# A nanobody against acyl carrier protein

Acyl carrier protein is distinguished by one serine, the attachment point for the phosphopantetheine arm that carries growing acyl chains. The nanobody considered here is modelled against this serine and the surface around it.

Target sequence: MQTRDDIFNTLRDALVELFELDPARVSLESNLYQDLEIDSIDAVDLIDHIKRQTGKKIAAEEFKSVRTVGDVVEAVYRLVQPAA

Starting binder sequence: QLQLVESGGGLVQAGGSMRLSCAASGTSIIAVAGWHRQAPGKQRELVAKIKGDSTTYDDSVKGRFTISRDNTKNTVYLQMNSLKVEDTAVYYCAASPEVDPYEVYWGQGTQVTVSS

Here is the predicted structure of the unmutated complex.
């Protein structure tokens, strides 16, 4: 996962696989909780999935501000950037 | 704040049953709760989730595990039947209270060991 587009595609596939979502309903603007109707436990499951793929965990504090799919893409993008 | 205390783990023979309990502290109402597990050398995985009357299960445990709750005791349960050696793991309870639905609290974990 290197570009924001790559991250989005991978994330959409994960949401579909983990939560049986319609891929057509997943866009950068989709609200995880309101539009996609996932809950906090689903969000943990998603974070665990991302850790399995990247080897790095999104910090709980950083995830508190996440609302949309785009917010997750940005959080993962920051997570996988090389140091400095 | 929500404190979660797991109990009920231990050693059980394959094919046996075990019930895990997750007691939530205080008067906080649980909005959603889940049981997770982490086997040695593996990543943590969600096993079962309960939200209101709705339950969800990982395919590997469907038909064998049942998540439930007792609102009068503020406690979430995982009934595990037909246990297999591959169910061996540390089981963790996680929950979010209604007043803070984005905040997830975790228990300390309880070991379940299934022997052949």
């Amino acid at each position: 996962m290197q570009t924001r587009d790559d991250i989005f595609n991978t994330l959409r596939d994960a949401l579909v696989e983990l939560f049986e979502l319609d891929p057509a309903r997943v866009s950068l603007e989709s609200n995880l909780y309101q539009d996609l109707e996932i809950d906090s436990i689903d969000a943990v499951d998603l974070i665990d999935h991302i850790k399995r793929q990247t080897g790095k965990k999104i910090a709980a504090e950083e995830f508190k501000s996440v609302r949309t799919v785009g917010d997750v893409v940005e959080a993962v993008y920051r997570l996988v950037q090389p140091a400095a | 704040q929500l404190q979660l205390v797991e109990s009920g783990g231990g050693l059980v023979q394959a094919g046996g049953s075990m019930r895990l309990s997750c007691a939530a502290s205080g008067t906080s109402i649980i909005a959603v709760a889940g049981w997770h597990r982490q086997a040695p050398g593996k990543q943590r995985e969600l096993v079962a989730k309960i939200k209101g009357d709705s339950t969800t299960y990982d395919d590997s445990v469907k038909g064998r595990f049942t998540i439930s709750r007792d609102n009068t005791k503020n406690t979430v349960y995982l009934q595990m039947n037909s246990l297999k050696v591959e169910d061996t793991a540390v089981y963790y309870c996680a929950a979010s209270p209604e007043v803070d639905p984005y905040e997830v609290y975790w228990g300390q974990g309880t070991q379940v060991t299934v022997s052949s």

None of these binders has been made or assayed, and both their structures and their binding are computed. Residues are numbered sequentially along each chain, without an antibody scheme. Each variant is built on and compared with the template, the best design up to that point.

In the starting model, binder V32, H36 and L46 gather around target I41, while binder V104 and W106 cover target V44. Binder K49 forms salt bridges with target D39 and D42, and binder R44 with target D48. The CDR3 loop runs past the target serine, S40.

## CDR3 beside the serine

The binder bearing P101A and Y102W, both in CDR3, is predicted to engage the target more tightly than the starting design. Y102 rests only on target Y33, whereas W102 lies against target L32, D39, S40, A43, F63 and K64 and hydrogen-bonds to S40 and the V66 backbone. Position 101 keeps its backbone hydrogen bond to target S40. The indole, a broad ring with a hydrogen-bond donor, plausibly suits this site, although the two replacements are not separated. Both enter the template.

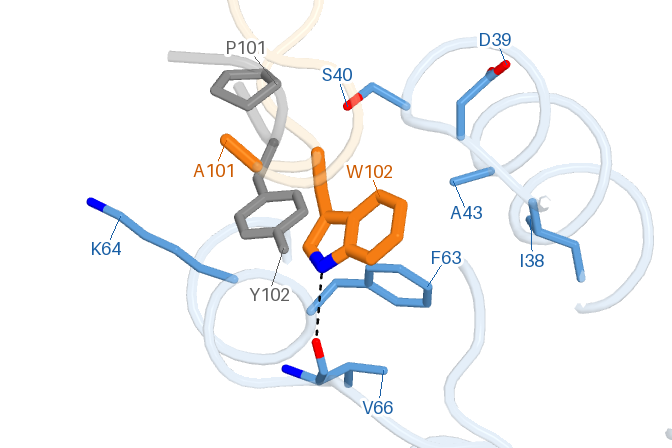
P101A and Y102W near target S40, A43, F63 and V66, with old side chains in gray, new ones in orange and target residues in blue. Dashes in these pictures mark polar contacts in a single prediction; some don't hold up in repeat predictions, and the text doesn't count them.

## CDR1 and CDR2 around target I41

With G34A in CDR1 and K49Y in CDR2, the modelled hold on the target loosens greatly. A34 presses on target I41, which glycine only grazes. Y49 also touches I41 but lacks the lysine's salt bridges to target D39 and D42. Lost charge pairing is a likely cause, though crowding at position 34 may contribute.

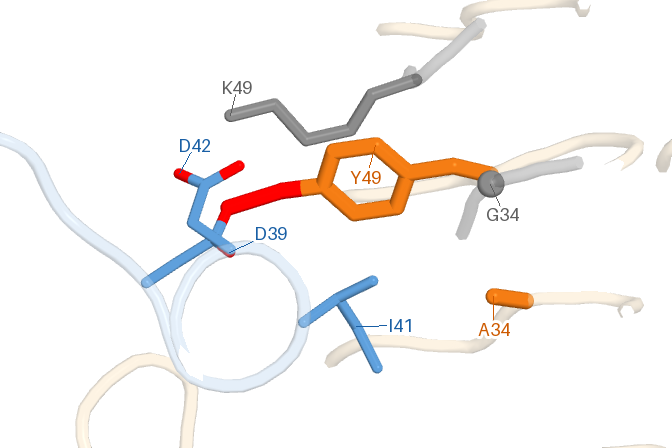
G34A and K49Y beside target D39, I41 and D42.

Introducing V32L into CDR1 decreases the predicted affinity. Valine contacts target I41 alone, while the longer leucine also reaches D39 and S40. The added contact may be unhelpful because it sets hydrocarbon against polar groups without offering them a bonding partner.

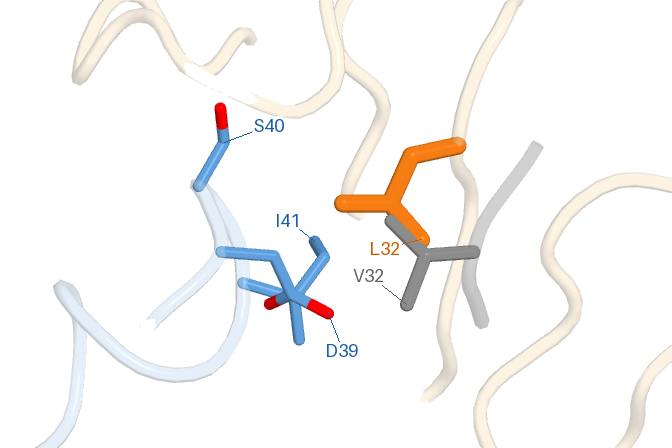
V32L beside target D39, S40 and I41.

## The CDR3 backbone around target S40

Should V99Q be made in CDR3, recognition of the target is expected to deteriorate sharply. V99 lies against target Y33 and hydrogen-bonds to S40 through its backbone, but glutamine finds no stable contact. Binder E98 and D100 also lose their backbone bonds to S40, which suggests that the loop rearranges. New polar contacts from binder S96 and E103 do not compensate.

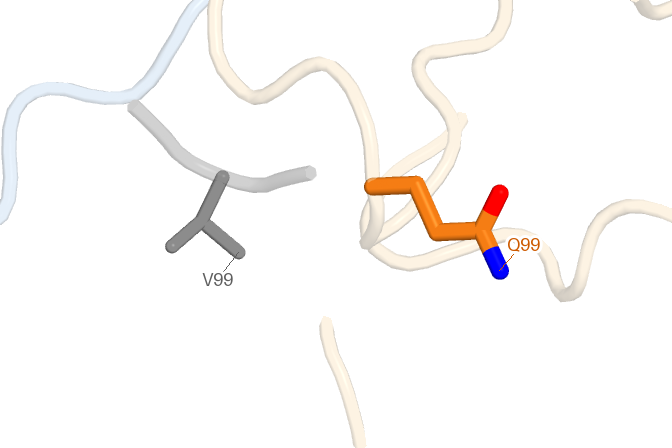
V99Q, with the old binder laid onto the new pose and no target residue near enough to draw.

Relative to the template, the CDR3 variant with S96E and E98P is predicted to bind far worse. In the template, S96 skims target S40 and the E98 backbone hydrogen-bonds to it. The variant cannot be placed reliably, so its contacts are unknown. An added carboxylate near an acidic surface, or a proline constraining the loop, could be responsible.

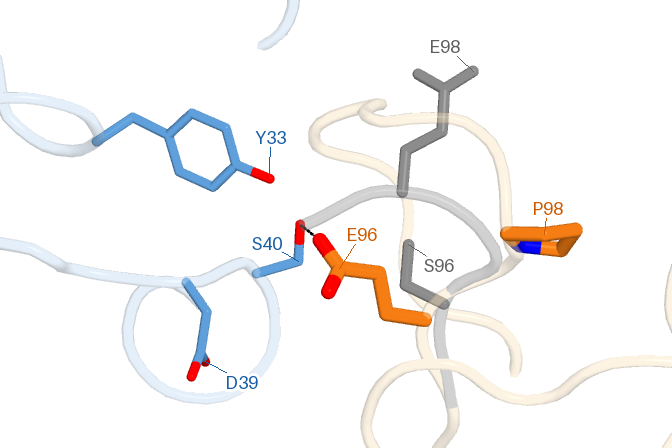
S96E and E98P with target Y33, D39 and S40.

## CDR2 at target D39

The K51R variant is expected to bind the target more avidly than the template. Arginine preserves this CDR2 position's salt bridge to target D39 and adds close contact with both D39 and Y33. Its flat guanidinium group probably offers these residues more surface than lysine does at the same charge. K51R is carried forward.

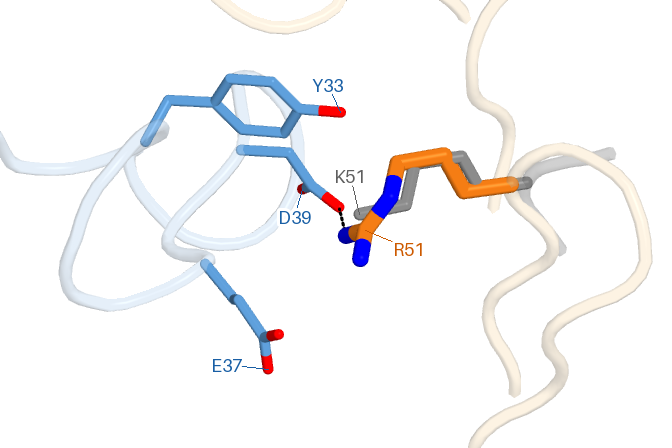
K51R beside target Y33, E37 and D39.

## CDR3 against the target helices

The binder bearing W102I is predicted to engage the target less tightly than the updated template. Isoleucine touches target I47, F63 and V66, but gives up most of the tryptophan's partners and both of its hydrogen bonds. Hydrophobic character alone appears insufficient here.

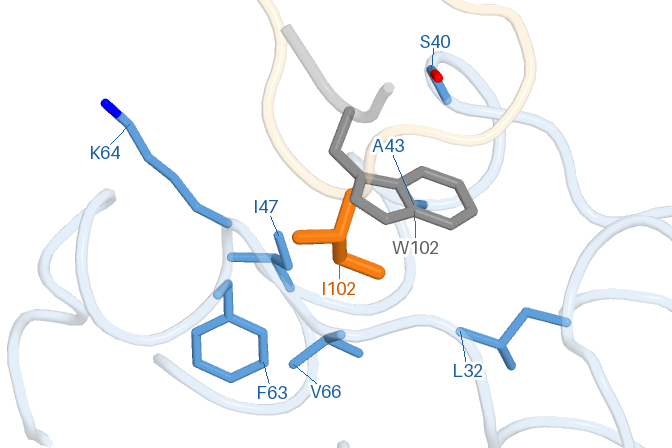
W102I among target L32, S40, I47, F63 and V66.

With V104Y in CDR3, the computed hold on the target loosens greatly. Valine fits against target S40, I41 and V44, whereas tyrosine keeps only V44 and extends to I47. Binder W102 also loses packing against target D39, S40 and K64, suggesting that the larger ring displaces the loop.

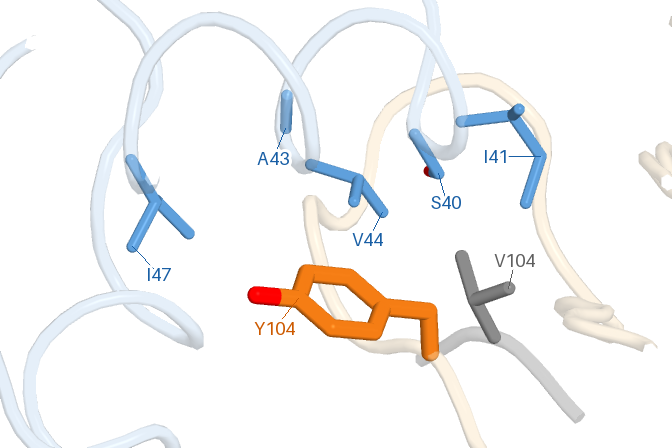
V104Y against target S40, I41, V44 and I47.

Introducing W102K and V104H together greatly decreases the predicted affinity. Lysine merely brushes target S40, K64 and R67, and histidine retains only target V44 of the valine's three partners. Two hydrophobic side chains become polar at once, and the new positive charge lies near basic target residues, so several causes are plausible.

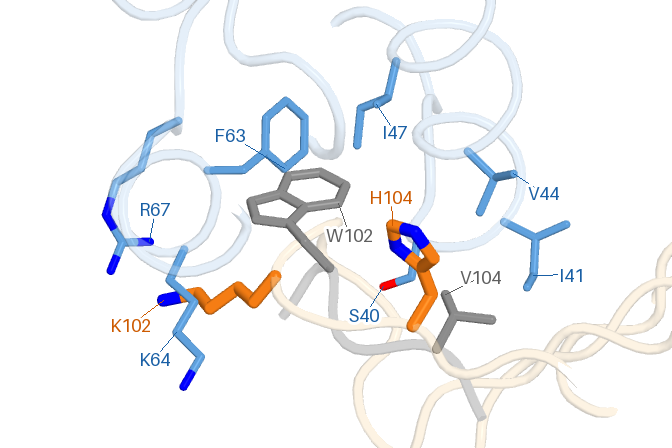
W102K and V104H with target S40, V44, K64 and R67.

Should V99H and W102K be made, modelled recognition deteriorates. H99 keeps none of the valine's contacts with target Y33 and S40, while K102 leaves the tryptophan's site to rest on Y33. Binder R51 loses its own contact with that tyrosine. Either replacement could account for the decline, and the contacts do not explain why it is milder than with V99Q alone.

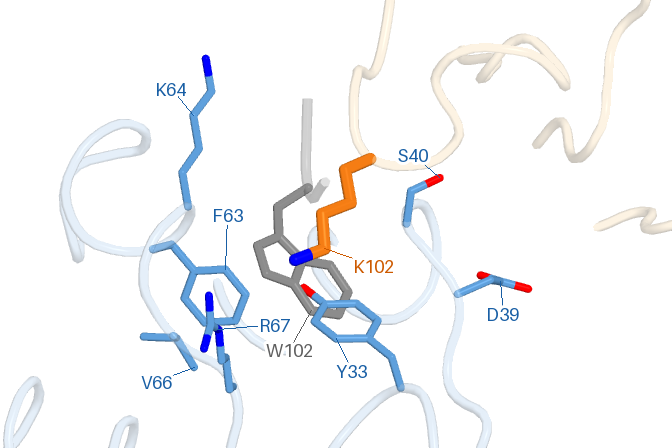
W102K with target Y33, S40, F63 and K64.

Relative to the template, the CDR3 variant with A95L and W102L is predicted to bind worse. Position 95 scarcely reaches target I41 with either side chain. L102 contacts target A43, F63 and V66, but covers less of the site than tryptophan and makes neither hydrogen bond. This resembles W102I, although a cost from A95L cannot be excluded.

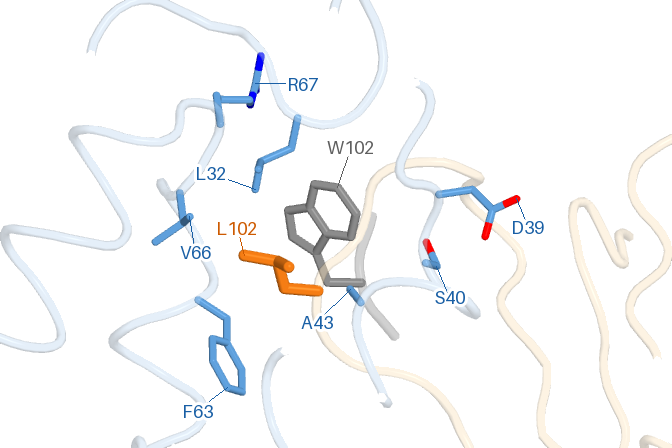
W102L among target L32, A43, F63 and V66.

## The surface over target I41 and V44

The G34F variant is expected to bind far less avidly than the template. This CDR1 glycine lies just within reach of target I41, and with phenylalanine in its place no dependable model of the complex emerges. A reasonable inference is that the ring takes up space that I41 needs.

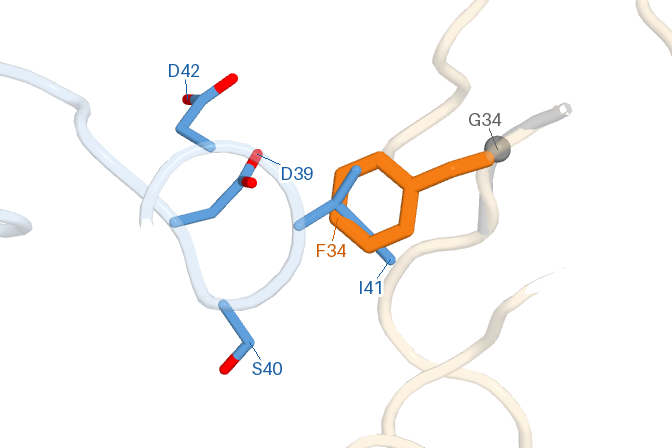
G34F laid onto the earlier design's pose, with target D39, S40, I41 and D42.

The binder bearing V104W is predicted to engage the target less tightly than the template. The new indole spreads over target A43, V44, I47 and F63 but leaves S40 and I41, and binder W102 loses its backbone bond to target S40. As with tyrosine, bulk at position 104 seems to draw the loop away from the serine.

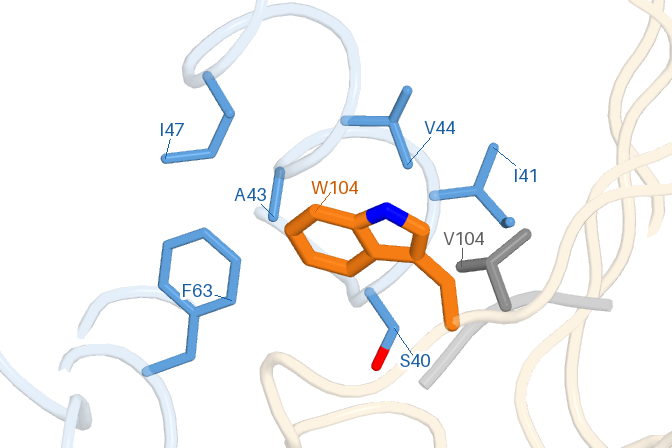
V104W against target A43, V44, I47 and F63.

With V32I in CDR1 and the reversion R51K in CDR2, the modelled hold on the target loosens. I32 touches target D39 as well as I41. Binder K51 keeps the salt bridge but loses the arginine's packing against target Y33 and D39, and binder W102 again loses its bond to target S40. The earlier K51R result implicates the reversion, leaving the effect of V32I uncertain.

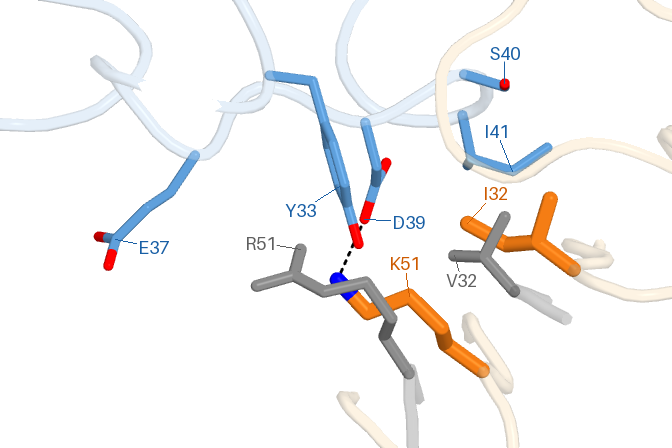
V32I and R51K beside target Y33, D39 and I41.

## CDR3 and the adjoining end of CDR1

Introducing D100W and W102Y into CDR3 decreases the predicted affinity. D100 rests on target Y33, whereas W100 takes over much of the former W102 site, including target L32, A43, F63 and the V66 backbone bond. Y102 moves toward target I47 and A60, and binder V104 loses target I41. Filling the site from another loop position apparently fails to reproduce the template's fit.

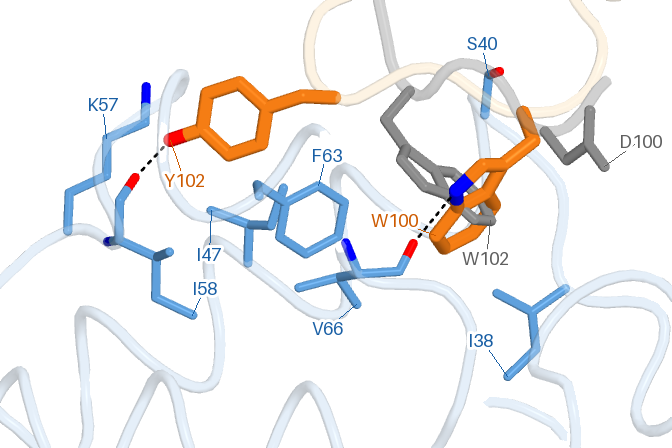
D100W and W102Y with target I38, I47, I58, F63 and V66.

Should G34N be made in CDR1, recognition is expected to deteriorate sharply. The glycine's light contact with target I41 gives way to a complex too uncertain to interpret. Since a modest polar side chain fares as poorly as an aromatic one, lack of room, or a backbone shape that requires glycine, is a likelier cause than polarity.

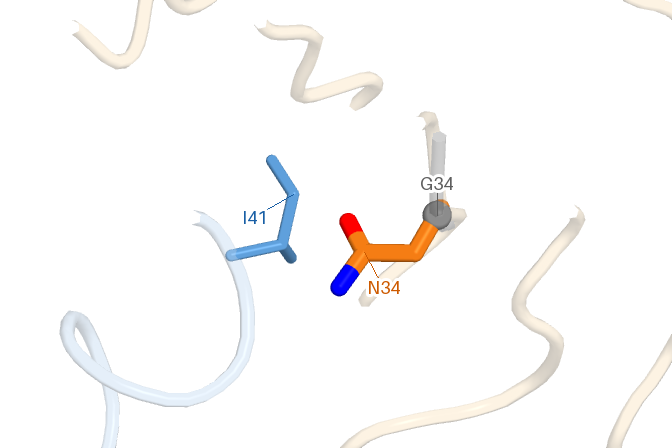
G34N beside target I41.

Relative to the template, the variant with A33M in CDR1 and V99P in CDR3 is predicted to bind far worse. Position 33 remains at the margin of target I41. P99 keeps target Y33 and one bond to S40 but loses the other, and binder D100 and A101 lose theirs. Proline, which has no backbone NH, may disrupt this network, though the methionine's share is unknown.

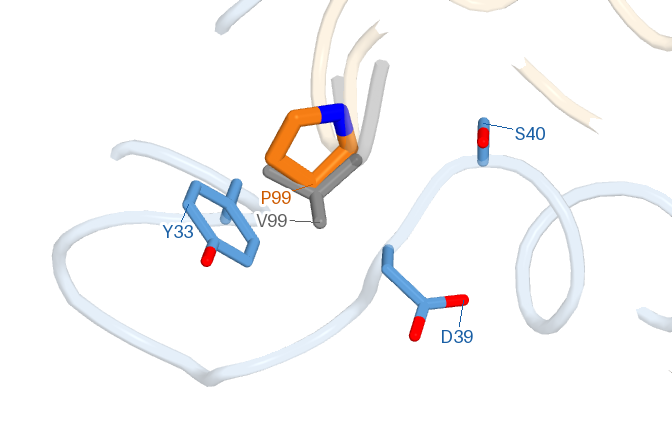
V99P beside target Y33, D39 and S40.

The variant carrying S96A and A101R in CDR3 is expected to bind more avidly than the template. A96 lightly touches target S40, as serine does, and now I41 too. R101 retains the backbone bond to target S40 while bringing its charge near target R67, which would ordinarily be unfavorable. The contacts therefore do not explain the gain, and neither replacement can be credited alone. Both are retained.

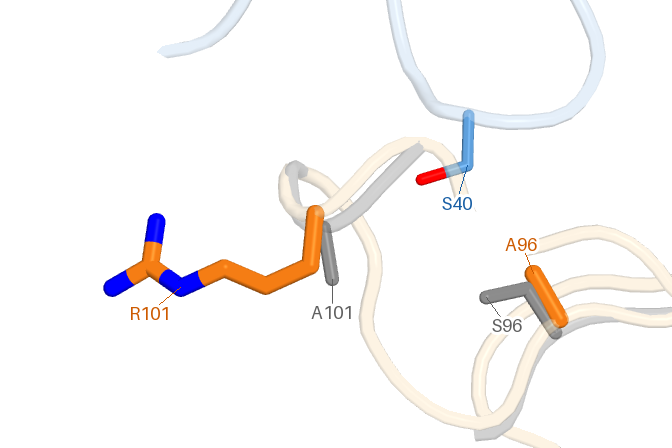
S96A and A101R beside target S40.

## The interface as a whole

The best design combines K51R, S96A, P101R (by way of alanine) and Y102W. It is predicted to bind far better than the starting nanobody, and its interface is modelled with confidence.

Final binder sequence: QLQLVESGGGLVQAGGSMRLSCAASGTSIIAVAGWHRQAPGKQRELVAKIRGDSTTYDDSVKGRFTISRDNTKNTVYLQMNSLKVEDTAVYYCAAAPEVDRWEVYWGQGTQVTVSS

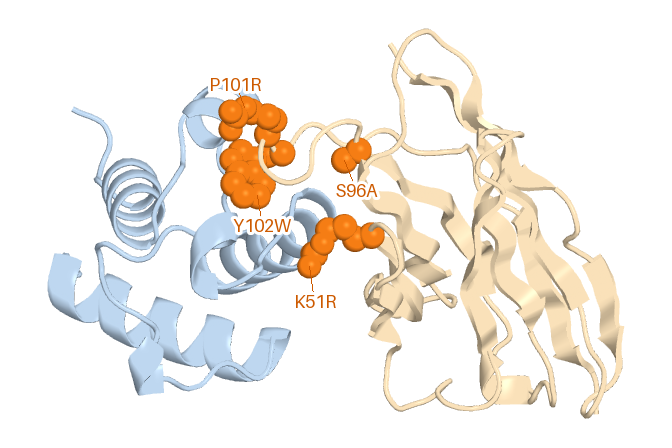
The final complex, with the target in pale blue, the binder in pale orange and side chains that differ from the start as orange spheres.

The predictions favor a binder whose CDR3 backbone, from position 98 to 102, surrounds target S40 with hydrogen bonds. Within that loop they favor valine at 99, against target Y33, and tryptophan at 102, lying among target L32, A43 and F63 and bonding to the V66 backbone. Alanine at 96 and arginine at 101 are favored as a pair.

Target D39 and D42 are best met by positive charge, supplied by lysine at binder position 49 and arginine at 51. Target I41 and V44 are best met by a close hydrophobic fit, with compact valines at binder positions 32 and 104 and glycine at 34. Framework residues L46 and W106 complete that cover and binder R44 pairs with target D48, although these three are never varied.

The predictions disfavor a side chain at binder position 34, leucine at 32, aromatic bulk at 104, smaller substitutes for W102, and replacements that loosen the loop around target S40. Several of these create new contacts yet lower the predicted affinity, so added surface appears useful mainly where the serine's hydrogen bonds and the fit around target I41 remain intact.